# Designing a nanobody against a cold-shock protein

Our target is a cold-shock protein from Actinomycetota: MESGVVKWFNPEKGFGFIERESGGDVFVHFSDIKADGYRTLNEGEAVQFDVVEGDRGPKATNVTRQV

Our starting nanobody, numbered sequentially along the chain: QVQLVESGGGLVQAGDSLRLSCAASGRTDNIVADGWFRQALGKEREFVAVIAWDDGSTYYTDSVKGRFTISRDNAKNTVYLQMNSLKPEDTAVYYCARLVNLSGSGSSASDYEFYWGQGTQVTVSS

Predicted complex (target, then binder):
Amino acid sequence: MESGVVKWFNPEKGFGFIERESGGDVFVHFSDIKADGYRTLNEGEAVQFDVVEGDRGPKATNVTRQV
Amino acid sequence: QVQLVESGGGLVQAGDSLRLSCAASGRTDNIVADGWFRQALGKEREFVAVIAWDDGSTYYTDSVKGRFTISRDNAKNTVYLQMNSLKPEDTAVYYCARLVNLSGSGSSASDYEFYWGQGTQVTVSS
């Protein structure tokens, strides 16, 4: 479980990037957003998430908004 | 399936400009976006810029807005990063990336995969 801030997310394209508190940025897809209501994120939003290391880089999973 | 080759890096002084190129070969379908990332010594790789394949929409990390421009030449299958007003803080290895939708559906994160180039060093002296 990590914390970070949404750099950007395009709800029409369904993906974006989160700035990790630990440093670096991680890809997020809408299917990994756990939210009441719409599976979208807003720039600057604080989030918590897990990171899965793939062959071609990290991806965020279990993404939830803080507060 | 996708080969990416960066070029155009080098040593420059603060305030200078550079243009990076990323020549892509291999897979030419199901491309979602092309982009640039960078990794400074002792830091994690960070997002710099991306250009969406379908409509050409662009996104930039805040620290480069107004200075860097991403563009694409489809005829040459090449993506560019024009870097103006370079600062020592921009010193990093710059990686080209291509995001592909492997299944064509786009409904799951596992459908999406990045391909990476080898990186090109940009060094900005003060």

All structures and binding effects here are computed, and only experiments could confirm them.

## 1. Binder positions 114 and 115

We begin in CDR3 with p.Phe114Glu and p.Tyr115Leu, a variant predicted to bind far more weakly. Phe114 normally rests on the target's Phe17 and Phe27, and Tyr115 on its Arg56. With both replaced, the model finds no reliable binding mode. Burying a carboxylate against aromatic rings is probably costly, but we cannot separate the two changes. The starting design remains the running best.

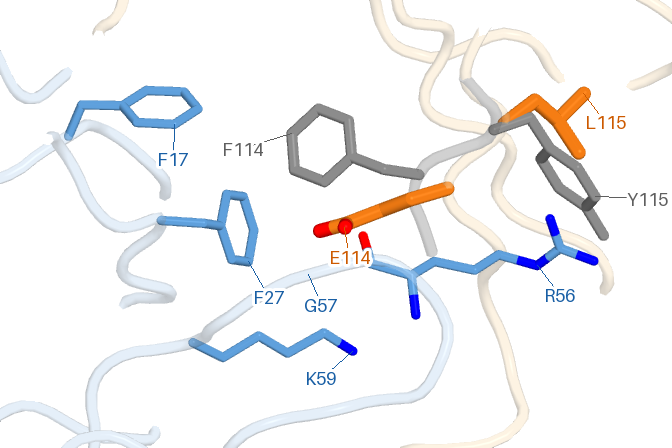
p.Phe114Glu and p.Tyr115Leu, laid onto the earlier pose near target Phe17, Phe27 and Arg56, with old side chains gray, new ones orange and target residues blue. In every panel, a dashed line is a polar contact in that particular model; the text follows the consensus of the predictions, so the two can differ.

## 2. Binder position 109

With p.Ala109Gln, also in CDR3, predicted affinity is lower. The alanine sits against target His29, and its backbone hydrogen-bonds to the target's His29, Ser31 and Lys59. Glutamine merely brushes target Asp32, and the backbone bonds from binder Gly106 and Tyr112 disappear too. The loop seems to need a small residue here to lie close, so alanine stays.

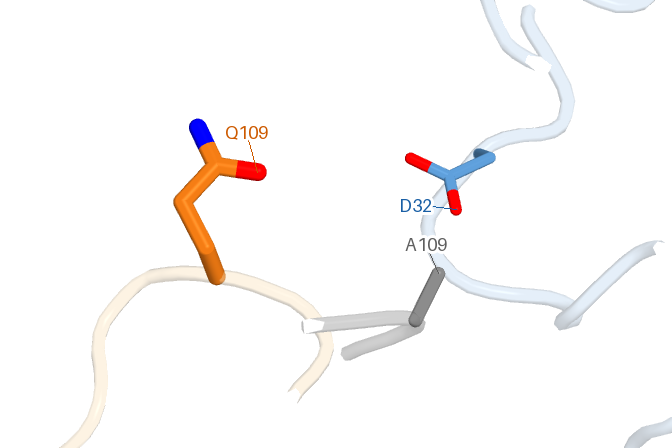
p.Ala109Gln near target Asp32, with the old binder laid onto the new pose.

## 3. Binder position 52

Moving to CDR2, p.Ala52Met is predicted to bind more tightly. Where alanine touches target Lys13, methionine reaches the target's Trp8 and Phe15. A flexible, nonpolar side chain suits those rings, and the added packing apparently outweighs a new approach of like charges, binder Asp55 and target Glu12. This becomes the running best.

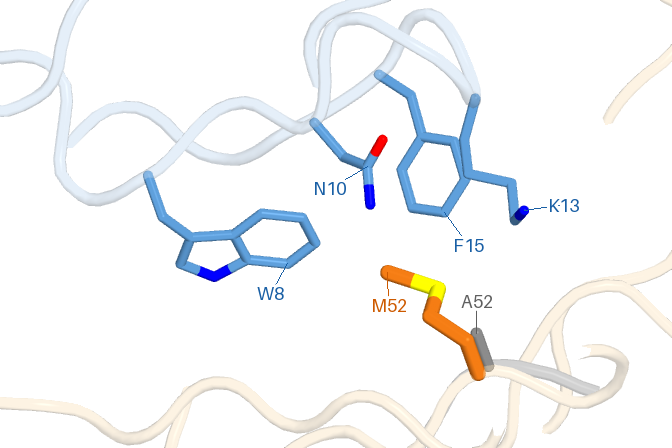
p.Ala52Met among target Trp8, Asn10, Lys13 and Phe15.

## 4. Binder position 107

In CDR3, p.Ser107Leu leaves predicted affinity about the same. Serine only skims the target's His29, Phe30 and Ser31, and so does leucine. A hydrophobic group presumably earns little unless it gets buried. We keep the serine.

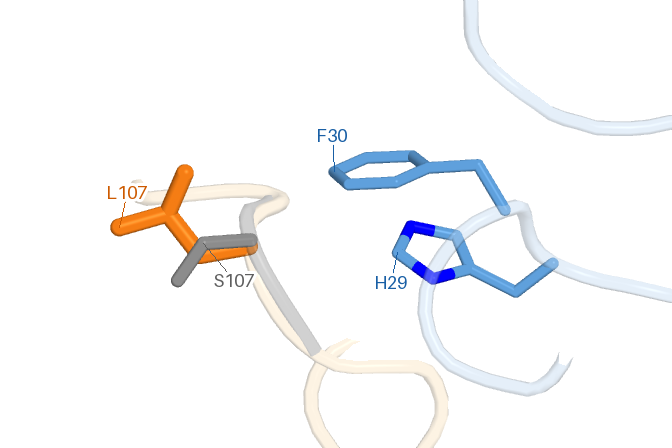
p.Ser107Leu beside target His29 and Phe30.

## 5. Binder position 59

What about p.Tyr59Gly, in CDR2? Predicted binding is essentially unchanged. The tyrosine lies against target Trp8 and Asn10 and hydrogen-bonds to the latter, while glycine hardly reaches Trp8. Binder Met52 also loses target Trp8, and binder Phe47 and Thr61 lose target Lys7. A new salt bridge from binder Glu46 to that lysine may partly compensate. Tyrosine looks dispensable, though the running best keeps it.

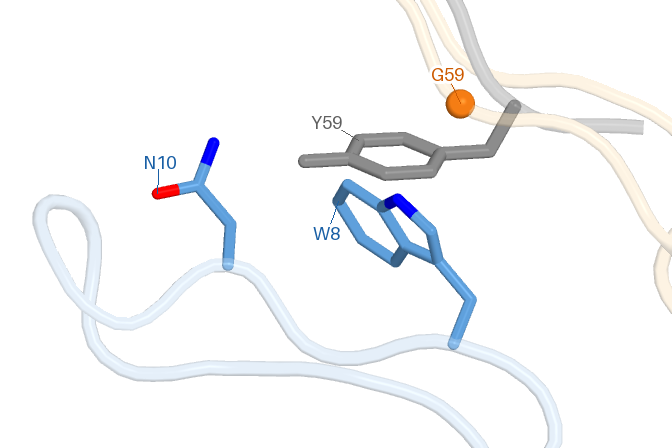
p.Tyr59Gly next to target Trp8 and Asn10.

## 6. Binder positions 59 and 99

Combine p.Tyr59Gln in CDR2 with p.Leu99Gly in CDR3, and predicted affinity is much lower. No dependable pose emerges. We give up the tyrosine's contacts with target Trp8 and Asn10, along with the leucine's packing on target Phe15. Since removing the tyrosine is tolerated, we might suspect the missing leucine, but glutamine could be harmful itself. Neither change is kept.

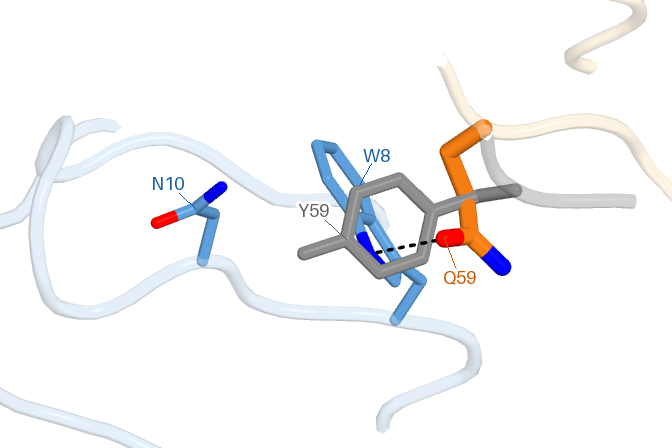
p.Tyr59Gln with target Trp8 and Asn10.

## 7. Binder position 101

Next is p.Asn101Asp in CDR3, and predicted affinity is higher. Neither residue makes a lasting contact with the target, and elsewhere binder Phe47 actually loses its packing on target Lys7. So the contacts don't explain the gain; the negative charge might act on loop shape or at longer range. Asp101 joins Met52 in the running best.

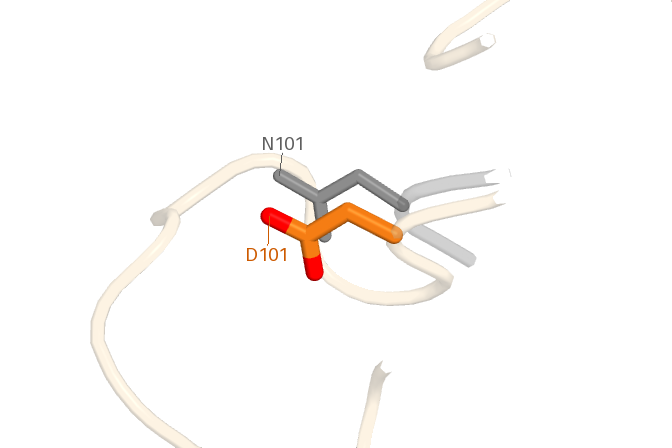
p.Asn101Asp, with no target residue close enough to be drawn.

## 8. Binder position 106

The CDR3 variant p.Gly106Tyr is predicted to bind much more weakly. It keeps glycine's backbone bond to target His29 and adds packing and a hydrogen bond with target Lys13. Binder Val32 and Tyr112 gain contacts too. But look at the cost: binder Phe47 leaves target Phe17, binder Leu99 leaves target Phe27, and binder Glu113 loses its salt bridge to target Lys59. The bulky ring seems to gain at the edge by disturbing the center. Glycine stays.

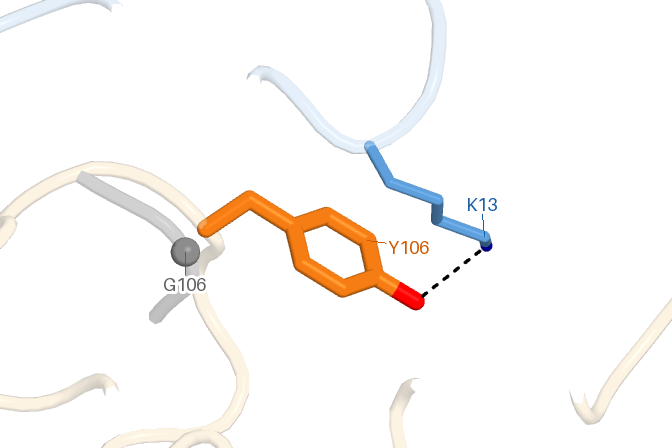
p.Gly106Tyr beside target Lys13.

## 9. Binder position 112

Predicted affinity is far lower with p.Tyr112Asp, in CDR3. Tyrosine covers target Phe27 and His29, and its backbone bonds to target Lys59. Aspartate scarcely meets His29, while binder Ala109 and Glu113 lose their links to that lysine as well. A short, charged side chain is probably a poor substitute for a ring on this surface, so we keep tyrosine.

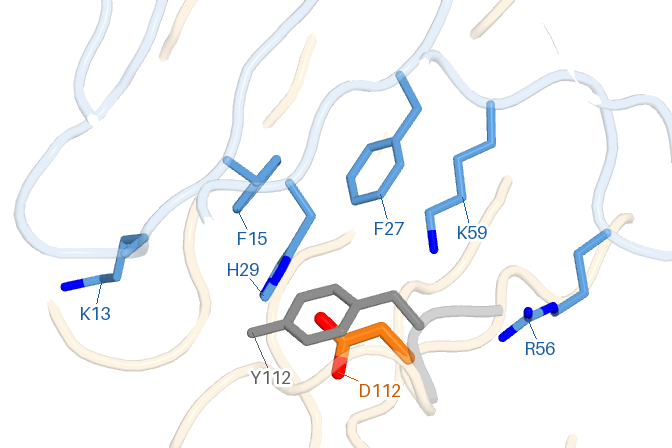
p.Tyr112Asp with target Phe15, Phe27, His29 and Lys59.

## 10. Binder positions 54 and 106

Pairing p.Asp54Ser in CDR2 with p.Gly106Asp in CDR3 gives a variant predicted to bind far more weakly. The model cannot place it with confidence. Serine lacks the charge for Asp54's salt bridge to target Lys13, and aspartate may constrain the loop where Gly106 bonds to target His29. Either could matter, and both are dropped.

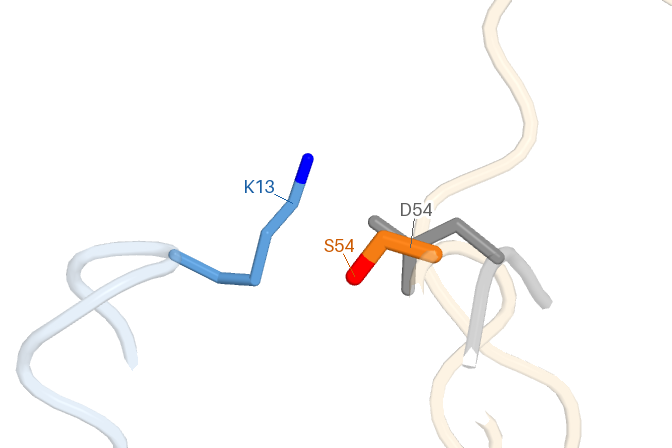
p.Asp54Ser near target Lys13.

## 11. Binder position 99

Now p.Leu99Ile, in CDR3: predicted affinity is lower. In the running best, leucine spans target Phe15 and Phe27, whereas isoleucine reaches only Phe15. Binder Phe47 also loses target Phe17, and the salt bridge from binder Glu113 to target Lys59 breaks. These side chains are isomers, so shape appears to matter as well as hydrophobicity. Leucine stays.

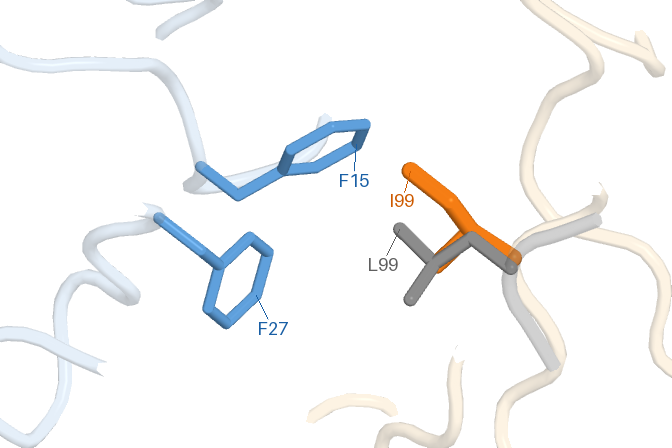
p.Leu99Ile with target Phe15 and Phe27.

## 12. Binder position 112

Back at this CDR3 site, p.Tyr112Arg is predicted to bind much more weakly. Yet arginine preserves the packing on target Phe27 and His29 and the backbone bond to target Lys59, and adds a hydrogen bond to the backbone of target Lys13. The contacts alone don't account for this. Given the aspartate result, the site may prefer a neutral ring to either charge. The running best is unchanged.

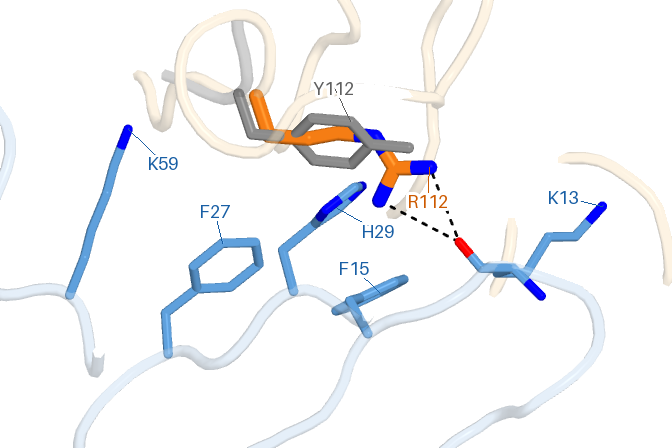
p.Tyr112Arg among target Lys13, Phe27, His29 and Lys59.

## 13. Binder position 32

In CDR1, p.Val32Ser lowers predicted affinity. Both residues touch target Phe15, but serine offers that ring less nonpolar surface, which may loosen the fit. Binder Tyr112 picks up Phe15, while we again lose binder Phe47 on target Phe17 and the bridge from binder Glu113 to target Lys59. We keep valine.

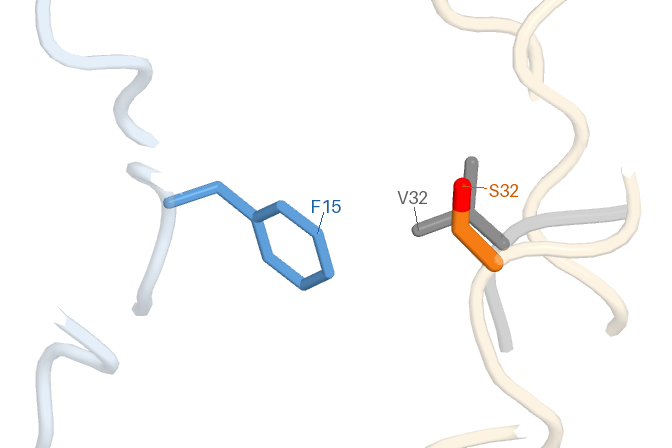
p.Val32Ser against target Phe15.

## 14. Binder positions 33 and 99

Together, p.Ala33Met in CDR1 and p.Leu99Asn in CDR3 give much lower predicted affinity. Alanine only grazes target Phe15, whereas methionine reaches the target's Phe15, Phe17 and Phe27. However, asparagine holds none of leucine's contacts, binder Phe47 loses target Phe17, and binder Tyr59 loses its packing on target Asn10. Methionine might be crowding the patch, or failing to make up for the leucine; this pair cannot tell us. Neither goes forward.

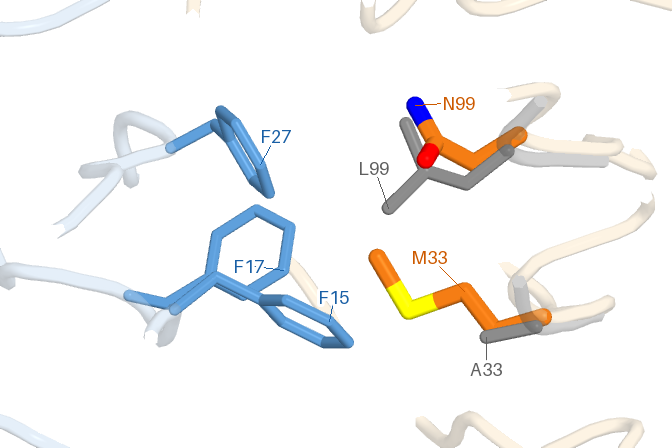
p.Ala33Met and p.Leu99Asn with target Phe15, Phe17 and Phe27.

## 15. Binder positions 59 and 114

A variant with p.Tyr59Leu in CDR2 and p.Phe114Gln in CDR3 is predicted to bind far more weakly. Its pose is too uncertain to read contacts from. Leucine cannot supply tyrosine's hydrogen bond to target Asn10, and glutamine replaces the ring that covers target Phe17 and Phe27. That ring is a plausible cause, though it is not tested alone. The running best stands.

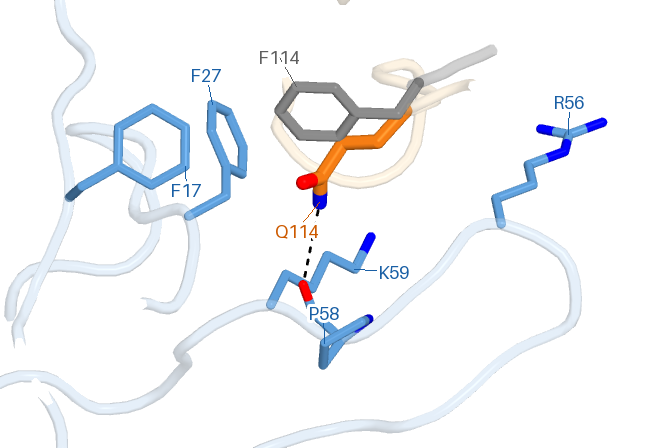
p.Phe114Gln near target Phe17, Phe27, Arg56 and Lys59.

## 16. Binder positions 59 and 107

With p.Tyr59Val in CDR2 and p.Ser107Gln in CDR3, the binder is predicted to bind more tightly. Valine gives up target Asn10 but still packs on target Trp8, and binder Phe47 regains target Lys7. Glutamine, like serine, only skims the target's His29, Phe30 and Ser31. A compact nonpolar group may sit well on the tryptophan, but the credit belongs to the pair. Both enter the running best.

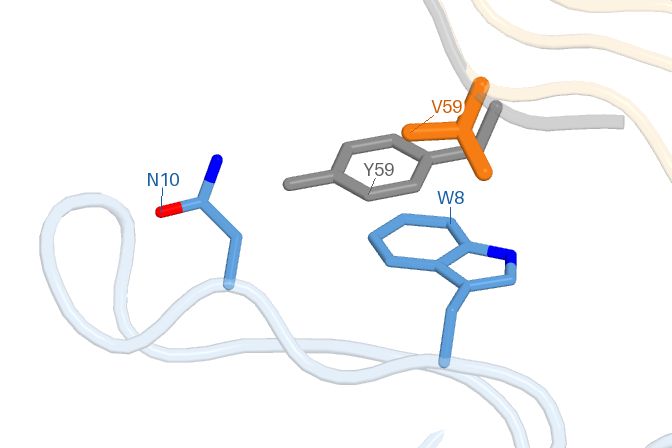
p.Tyr59Val beside target Trp8 and Asn10.

## 17. Binder positions 112 and 114

For p.Tyr112His with p.Phe114Leu, both in CDR3, predicted affinity is far lower. Histidine hydrogen-bonds to target His29 and Ser31 but loses the target's Phe27 and Lys59. Leucine holds target Phe27 and lets go of Phe17, and binder Gly106 loses its backbone bond to target His29. New contacts elsewhere, including a salt bridge from binder Glu44 to target Arg20, apparently cannot offset the thinner aromatic packing. We keep both original rings.

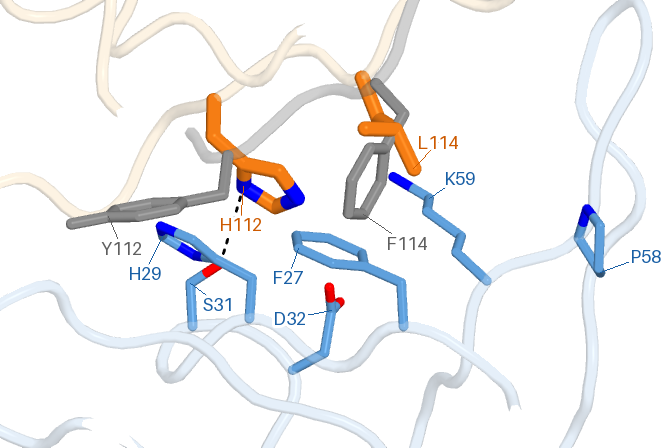
p.Tyr112His and p.Phe114Leu near target Phe27, His29, Ser31 and Lys59, with the old binder laid onto the new pose.

## 18. Binder position 59

In CDR2, p.Val59Ser is predicted to bind much more weakly. Serine still touches target Trp8; binder Glu46 gains a salt bridge to target Lys7, and binder Trp116 loses its packing on target Arg56. A hydroxyl may suit the tryptophan less well than a methyl group does. Still, glycine is tolerated in an earlier background, so lost packing hardly explains a drop this large. Valine stays.

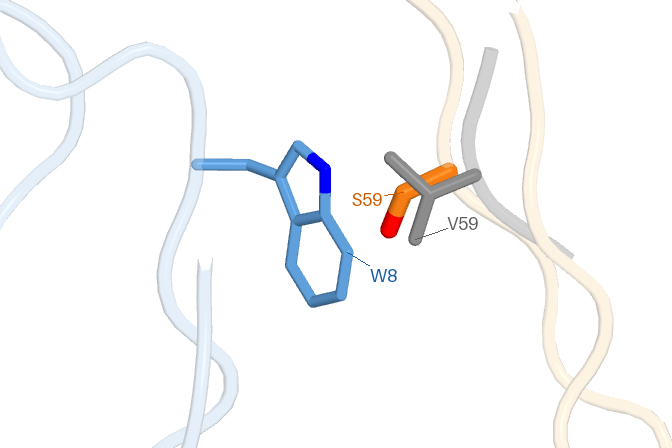
p.Val59Ser against target Trp8.

## What this target wants

The overall best is variant 16, carrying p.Ala52Met, p.Tyr59Val, p.Asn101Asp and p.Ser107Gln. It is predicted to bind far more tightly than the starting design, with a confidently modelled interface.

Here is its sequence: QVQLVESGGGLVQAGDSLRLSCAASGRTDNIVADGWFRQALGKEREFVAVIMWDDGSTVYTDSVKGRFTISRDNAKNTVYLQMNSLKPEDTAVYYCARLVDLSGSGQSASDYEFYWGQGTQVTVSS

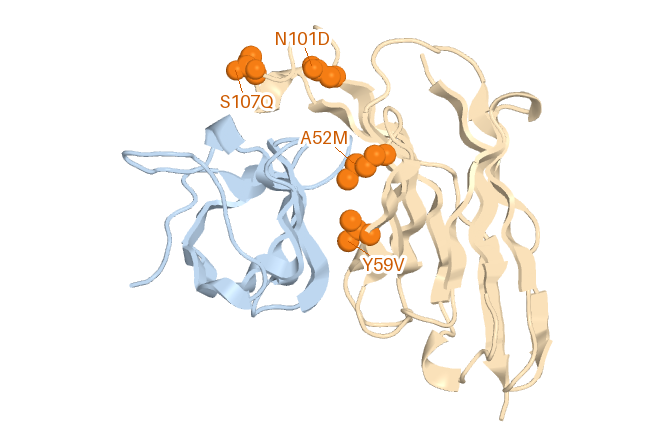
The final complex, with the target pale blue, the binder pale orange and side chains that differ from the start as orange spheres.

Above all, the predictions favor well-fitted nonpolar cover for the target's exposed rings: Trp8, Phe15, Phe17 and Phe27. On the binder, that means tyrosine at 112, leucine at 99, valine at 32 and the longer reach of methionine at 52. Phenylalanine at 114 and valine at 59 look favored too, although Phe114 is only ever replaced alongside another change. Framework Phe37 and Phe47 add to this cover but are untested.

Around that core, the predictions favor small residues at binder positions 106 and 109, where the backbone bonds to target His29. Binder Asp54 and Asp55 pair with target Lys13, and binder Glu113 with target Arg56 and Lys59, though none is tested alone. Aspartate is preferred at binder position 101 for reasons the contacts don't reveal, and position 107 appears tolerant.

Finally, the predictions argue against charged or small polar side chains on the aromatic patch, and against bulk where CDR3 lies close to the target. They give little reward for new contacts that come at the expense of the central packing.